The site on this target, a serine hydrolase family protein from Pseudomonadota, poses a mixed chemical problem. A β-strand offers backbone groups that need hydrogen-bond partners, while the helices on either side present aliphatic and aromatic side chains interspersed with charged ones. A binder has to satisfy the strand and fit both flanks at once. All structures and binding effects described here are computed and, however plausible, have not been measured.

Target sequence: MPFALAGFSFGAFVQARVARTLTDAGAPPACTMLAGVPFGTVQRERRYDTPAAPGDTLVVHGETDTVVALASVMEWARPQRLPVVVVPGANHFFTGSLGVFASIVERHVASLR

Starting binder, an 82-residue minibinder: LALFSALAAAIVKGHGRFVVVRTLTVRVGGRRYPVIFLYDDPEALDDDDDDDDDEEEEENRRRSRLYRRPARHVLARLARSS

Here is the predicted structure of the unmutated complex.
Amino acid sequence: MPFALAGFSFGAFVQARVARTLTDAGAPPACTMLAGVPFGTVQRERRYDTPAAPGDTLVVHGETDTVVALASVMEWARPQRLPVVVVPGANHFFTGSLGVFASIVERHVASLR
Amino acid sequence: LALFSALAAAIVKGHGRFVVVRTLTVRVGGRRYPVIFLYDDPEALDDDDDDDDDEEEEENRRRSRLYRRPARHVLARLARSS
């Protein structure tokens, strides 16, 4: 049965790792959706070596995220040529933009075959 | 599904962090897709018995609510997809 993976913040890091392992094992998820995905040094404390995600992965990030800087996500995404959906004005938790965030994810799920 | 759980648990354990797992099955184009959502669980760190500090426990609850809200909004929207 096909399945979809979604993760937020640390959960996004976990799902990226899971998605990579499953894909390498020949059992890729139907899609992967990551929000606030950490990469590199986060909050001057934690380091994340988040692996490349499957090429059809939805990545959503808040423009003004102070927990995981947008620049860090772009460093992660750039070598993969992976599009990043940026919500202008949104913080790490999408406060005040939760409707927009949920709509983006819903539309992506609706596009599954 | 068992493979997902084992992989996720191993990763989570290796980082000394905790996650909440939420699952909802959606139907798209006549097919069913379990959607497995993970997000941070700050409250799991306070299941230790050193919780003499009510302020720390309250802050963990506040953080837990912040991390839960994006997932809750997505899952609520997906659940309404009739």

The binder's second strand pairs with the target strand around Ala4 to Phe8. Its first helix lies against target Val14, Val18 and Leu22, and its third runs from target Phe93 to Val109. Substitutions are always in the binder, and each variant is compared with the reference, the best design up to that point.

Phe4Val with Leu38Tyr lowers predicted affinity. In the first helix, Val4 keeps contact with target Leu5 and Val18 but no longer reaches Gln15. On the pairing strand, Tyr38 retains its backbone hydrogen bonds but loses target Val14. Either the smaller helix residue or the larger, more polar strand residue could be responsible.

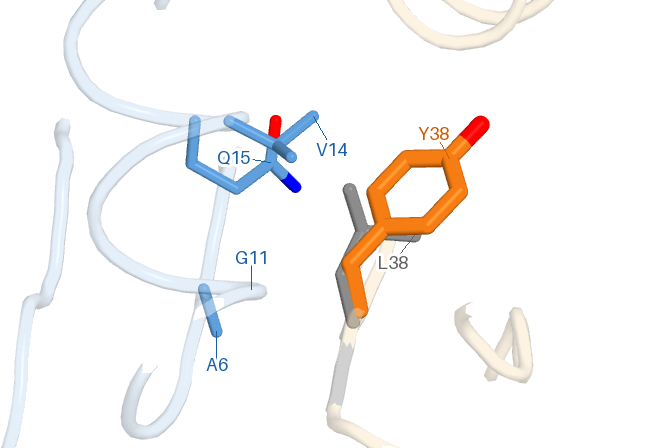
Leu38Tyr beside target Ala6, Gly11, Val14 and Gln15, with the old side chain gray, the new one orange and target residues blue. The close-ups each come from a single predicted structure, whose polar contacts are dashed; some don't hold up in repeat predictions, and the text doesn't count them.

Leu38Phe alone leaves predicted affinity about the same. Like leucine, the ring touches target Gly11, Val14 and Gln15. Binder Asp40 gains a hydrogen bond to the backbone of target Gly11, while binder Phe4 and Val12 lose packing against the target helix, so gains and losses may cancel.

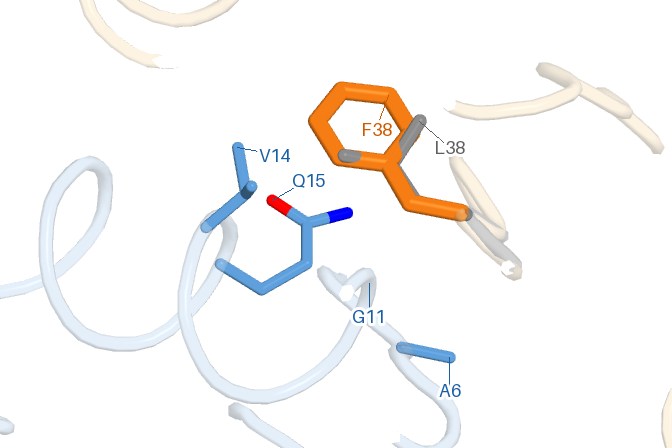
Leu38Phe with target Ala6, Gly11, Val14 and Gln15.

With Pro34Glu, predicted affinity is higher. This strand position already forms a backbone hydrogen bond with target Ala4, and Glu34 adds one with target Pro2. Proline has no amide hydrogen to donate, so replacing it probably lets the strand pairing extend. The gain comes even though binder Phe4 loses its target contacts. This variant becomes the reference.

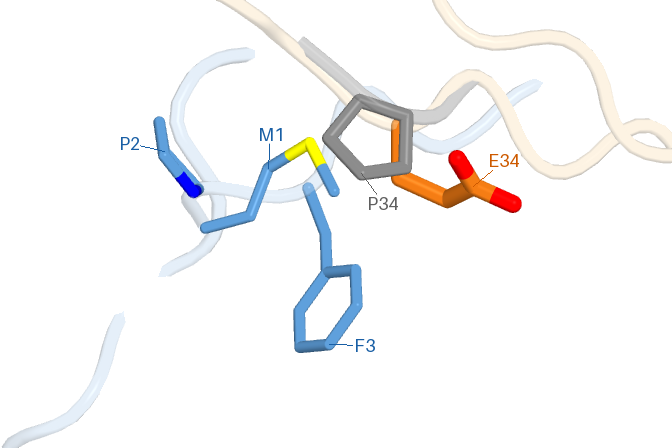
Pro34Glu with target Met1, Pro2 and Phe3.

Adding Phe4Pro and Arg17Leu raises predicted affinity again. Pro4 rests against target Phe3 and Leu22, where Phe4 had no persistent contact, and binder Leu7 and Ile11 gain packing along the target helix. In the loop after the first helix, Leu17 gives up a hydrogen bond to target Tyr48 but still touches Phe10 and Arg46, and it removes a positive charge from beside that arginine. Better helix seating and reduced repulsion are both plausible causes and cannot be separated. Both substitutions join Glu34 in the reference.

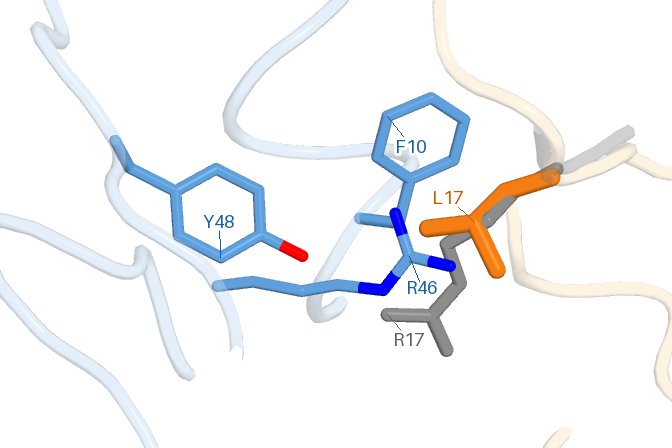
Arg17Leu with target Phe10, Arg46 and Tyr48.

Predicted affinity is lower for Leu38Val. Valine keeps the same target partners, but binder Phe37, Tyr39 and Tyr67 all lose contact with target Phe8. The shorter, β-branched side chain may shift the strand enough to loosen this aromatic cluster.

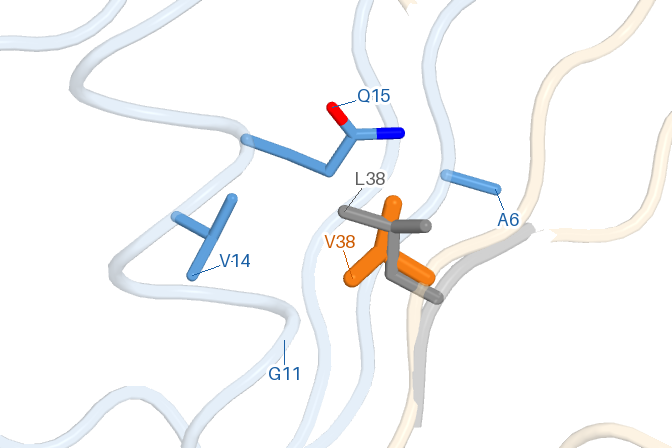
Leu38Val with target Ala6, Gly11, Val14 and Gln15.

Leu66Gln, in the third helix, makes no appreciable difference to predicted affinity. Glutamine lies against target Phe93 as leucine does, and binder Pro70 also reaches that ring. The position appears to tolerate a flexible polar side chain.

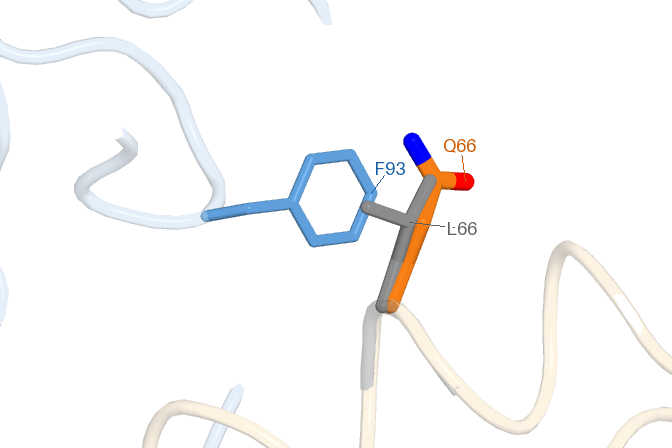
Leu66Gln with target Phe93.

Asp54Glu also leaves predicted affinity essentially unchanged. Neither residue makes a lasting target contact from this part of the third helix, and the charge is conserved.

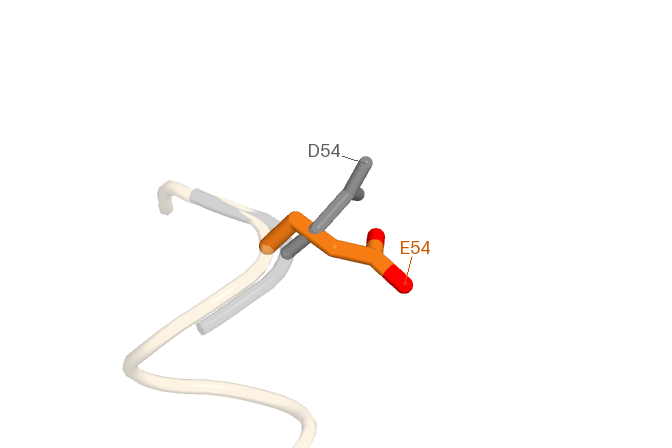
Asp54Glu, with no target residue close enough to be drawn.

The combination of Val12Ala and His15Glu gives lower predicted affinity. At the end of the first helix, Val12 covers target Phe10 and Val14, which alanine fails to reach. In the following loop, His15 lies against target Phe10 and Phe13 and hydrogen-bonds to Arg46 through its backbone, whereas Glu15 only grazes Arg46. Both changes uncover hydrophobic surface, which probably accounts for the loss.

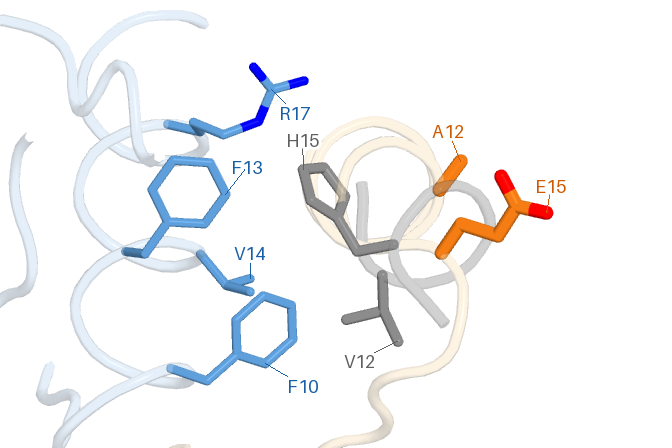
His15Glu and Val12Ala with target Phe10, Phe13, Val14 and Arg17.

For Arg32Met, predicted affinity holds about level. Both long side chains touch target Met1 from the second strand, and binder Thr25 picks up the same residue. The positive charge seems dispensable here.

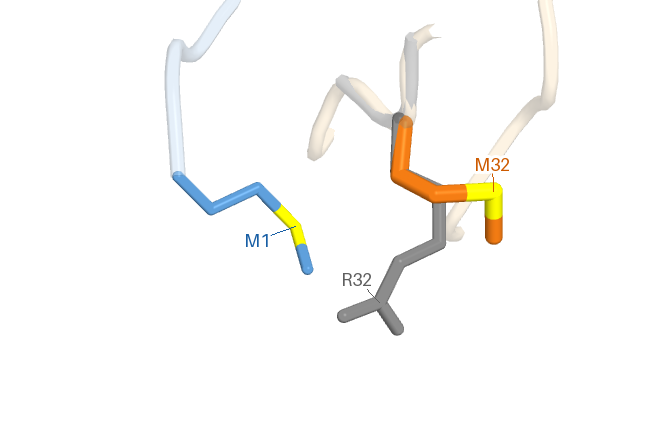
Arg32Met with target Met1.

Ser81Asn has no clear effect on predicted affinity. At the binder's C-terminal end, asparagine preserves the hydrogen bond that serine makes to target Glu106, so either small donor appears adequate.

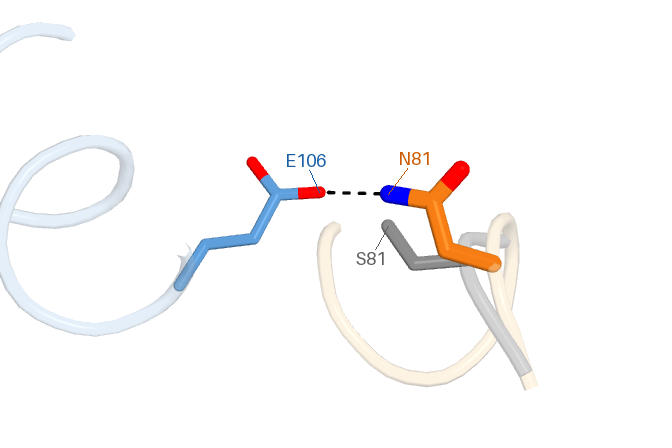
Ser81Asn with target Glu106.

Pairing Ser5Ala with Leu66Gln yields much the same predicted affinity as the reference. Position 5, in the first helix, has no regular target contact with either side chain, and Gln66 again rests on target Phe93.

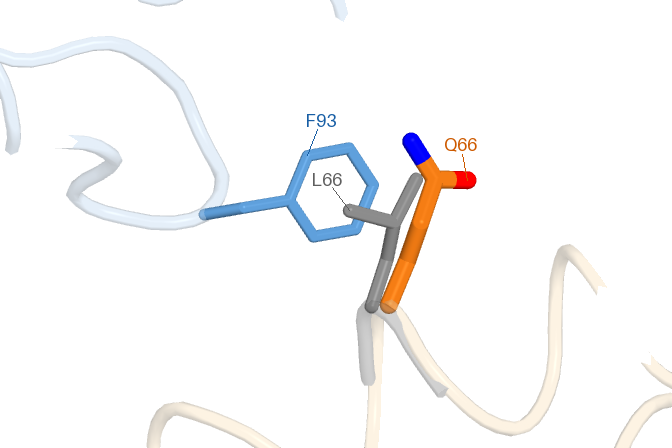
Leu66Gln with target Phe93.

Leu38Phe, now made in the reference carrying Pro4, Leu17 and Glu34, lowers predicted affinity. The position keeps its own contacts, but binder Pro4 loses target Leu22 and binder Ile11 loses target Val18. The ring may disturb first-helix packing that this reference relies on, which would explain why the same substitution is neutral in the starting design.

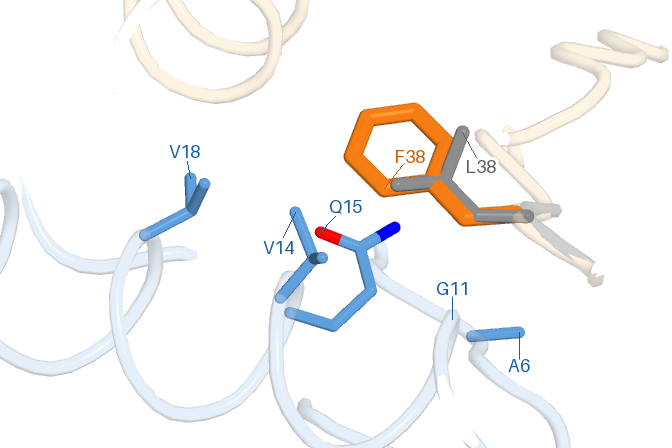
Leu38Phe with target Ala6, Gly11, Val14, Gln15 and Val18.

Predicted affinity falls when Ala9Glu is combined with His15Glu. Glu9, in the first helix, makes no sustained target contact. Glu15 here stays against target Phe10 and Phe13 and forms salt bridges with target Arg17 and Arg46, while binder Val12 loses target Phe10. The contacts do not readily explain the decline, but new salt bridges evidently do not guarantee a predicted gain.

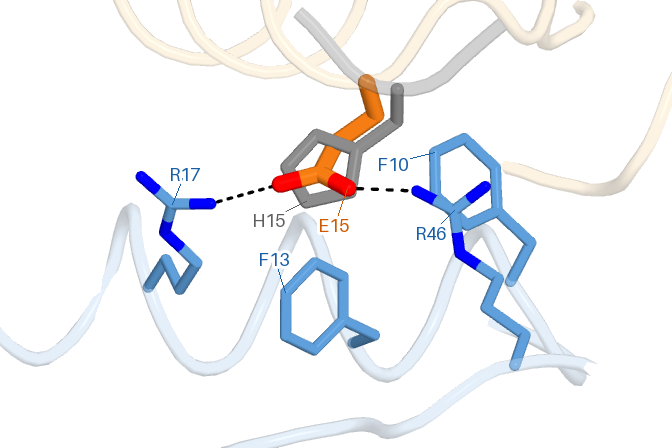
His15Glu with target Phe10, Phe13, Arg17 and Arg46.

Phe37Tyr leaves predicted affinity about where it was. The strand residue still lies over target Ala6 and Phe8, though it loses Gly7, and binder Ile11 loses target Val18. The retained ring seems to be sufficient, with the hydroxyl finding no target partner.

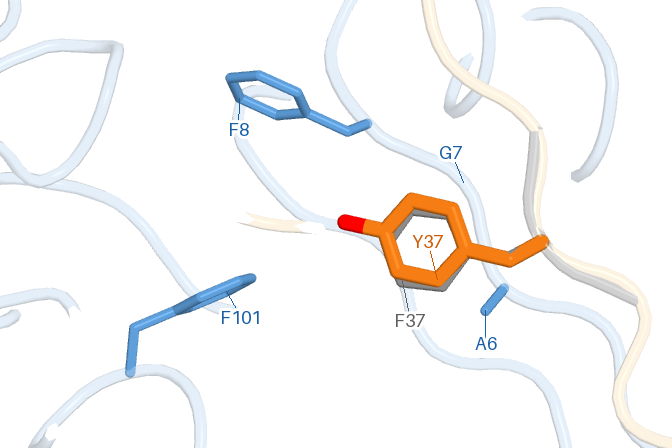
Phe37Tyr with target Ala6, Gly7, Phe8 and Phe101.

His15Glu together with Leu38Val results in lower predicted affinity. Glu15 leaves target Phe10 and Phe13 and keeps only marginal contact with Arg46, while Val38 retains leucine's partners. The first helix appears to shift, with binder Ala6 taking up contacts that Pro4 and Leu7 lose. Since Leu38Val is unfavorable alone, the contribution of Glu15 is uncertain.

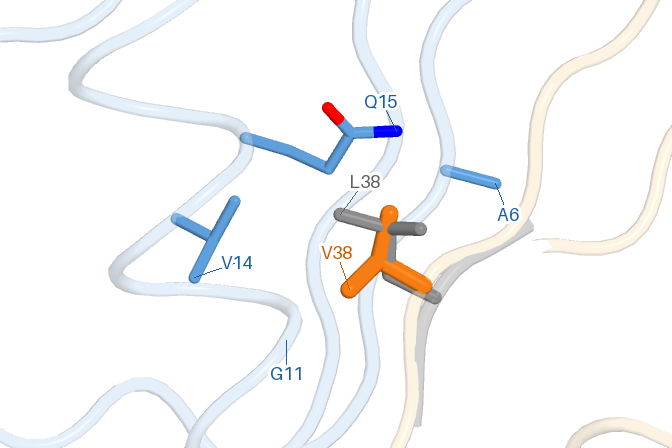
Leu38Val with target Ala6, Gly11, Val14 and Gln15.

With Leu66Phe, predicted affinity is lower. The new ring still meets target Phe93, but contacts elsewhere lapse, including binder Phe37 with target Phe8 and binder Arg77 with target Ser103. Because glutamine is tolerated here, the difficulty is more likely the bulk and rigidity of the ring than any change in polarity.

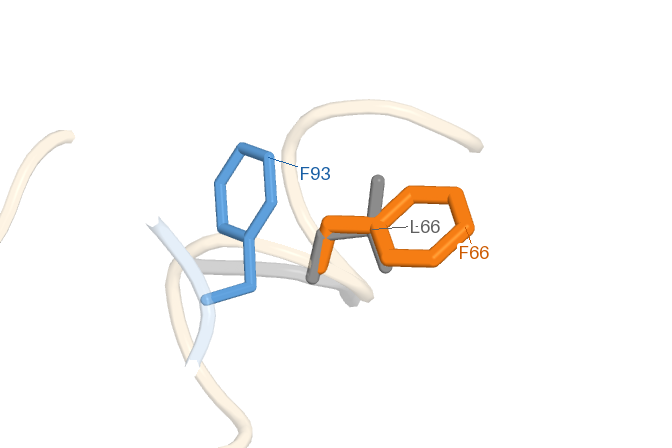
Leu66Phe with target Phe93.

Glu34Arg reverses a charge with little change in predicted affinity. Arginine keeps the backbone hydrogen bonds to target Pro2 and Ala4. This supports the inference that the benefit of replacing Pro34 comes from the backbone and depends little on side-chain charge.

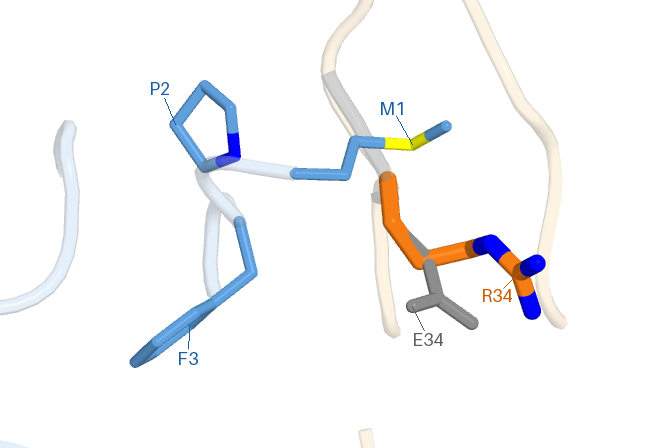
Glu34Arg with target Met1, Pro2 and Phe3.

Leu78Phe makes predicted affinity much lower. Near the end of the third helix, both residues contact target Glu106 and Val109. Binder Phe37 loses target Phe8 and binder Ile11 loses target Val18, although binder Arg77 gains a hydrogen bond to target Ser103. The ring may fit poorly between the helices, but these modest contact changes do not explain the size of the loss.

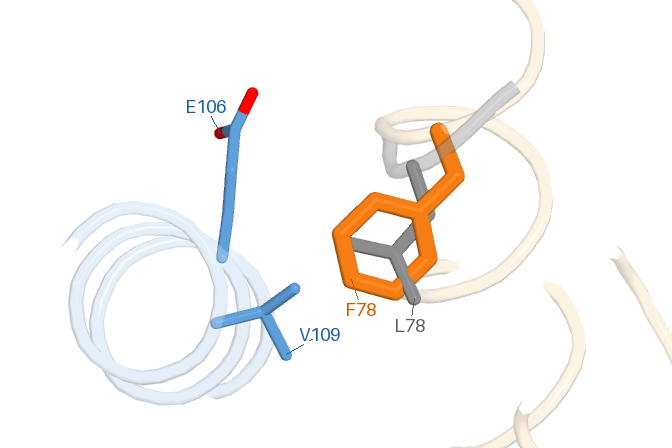
Leu78Phe with target Glu106 and Val109.

A variant carrying His15Glu and Pro70Val has lower predicted affinity. In the third helix, Val70 keeps proline's contacts with target Phe8, Leu98 and Phe101 and adds Phe93, while binder Val74 loses target Ala102. Glu15 retains the backbone hydrogen bond to target Arg46 but loses Phe10 and Phe13. That lost aromatic packing is a plausible cause, though neither substitution is tested alone.

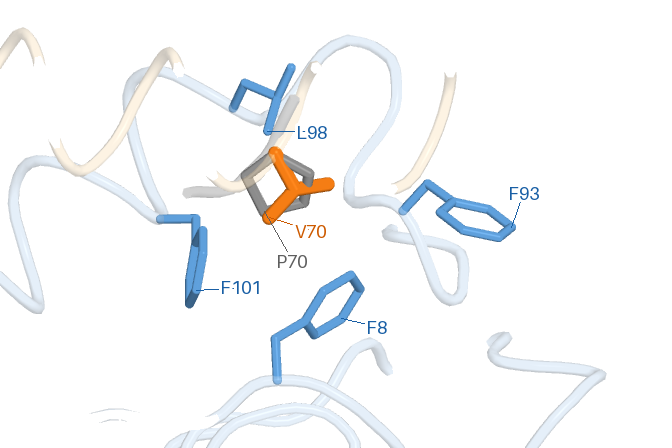
Pro70Val with target Phe8, Phe93, Leu98 and Phe101.

The best design overall carries Phe4Pro, Arg17Leu and Pro34Glu. Its predicted affinity is much higher than that of the starting design, and its interface is modelled with confidence.

Final sequence: LALPSALAAAIVKGHGLFVVVRTLTVRVGGRRYEVIFLYDDPEALDDDDDDDDDEEEEENRRRSRLYRRPARHVLARLARSS

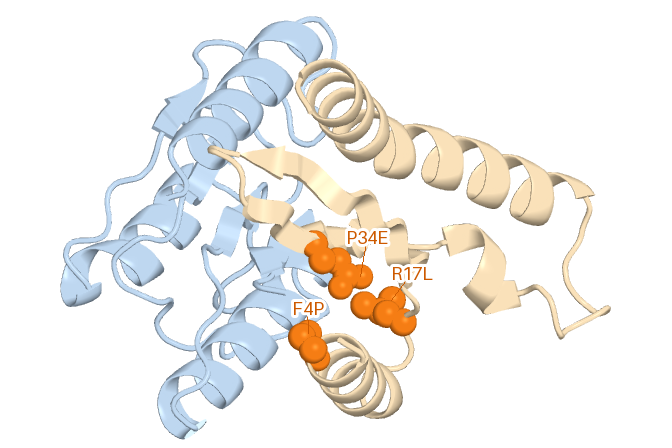
The whole final complex, with the target pale blue, the binder pale orange and side chains that differ from the start as orange spheres.

The predictions favor a binder whose strand pairs with the target from Pro2 to Phe8, through the backbone of binder positions 34, 36 and 38. Position 34 does better with an amide hydrogen than with proline and accepts either charge. Position 37 works with phenylalanine or tyrosine. Position 38 is best left as leucine, since no smaller or aromatic replacement tried improves on it.

On one flank, the favored design uses binder Pro4, Leu7, Ile11 and Val12 to cover the target helix, with His15 and uncharged Leu17 around target Phe10 and Arg46. Every variant containing Glu15 has lower predicted affinity, although each also carries another substitution. On the other flank, binder Tyr67, Pro70 and Val74 cover the target's aromatic patch, while Arg77 and a small hydrogen-bond donor at 81 engage target Glu106. Of these, Tyr67, Val74 and Arg77 are supported by modelled contacts alone. The predictions favor leucine or glutamine at binder position 66 and leucine at 78, and argue against phenylalanine at either, most strongly at 78.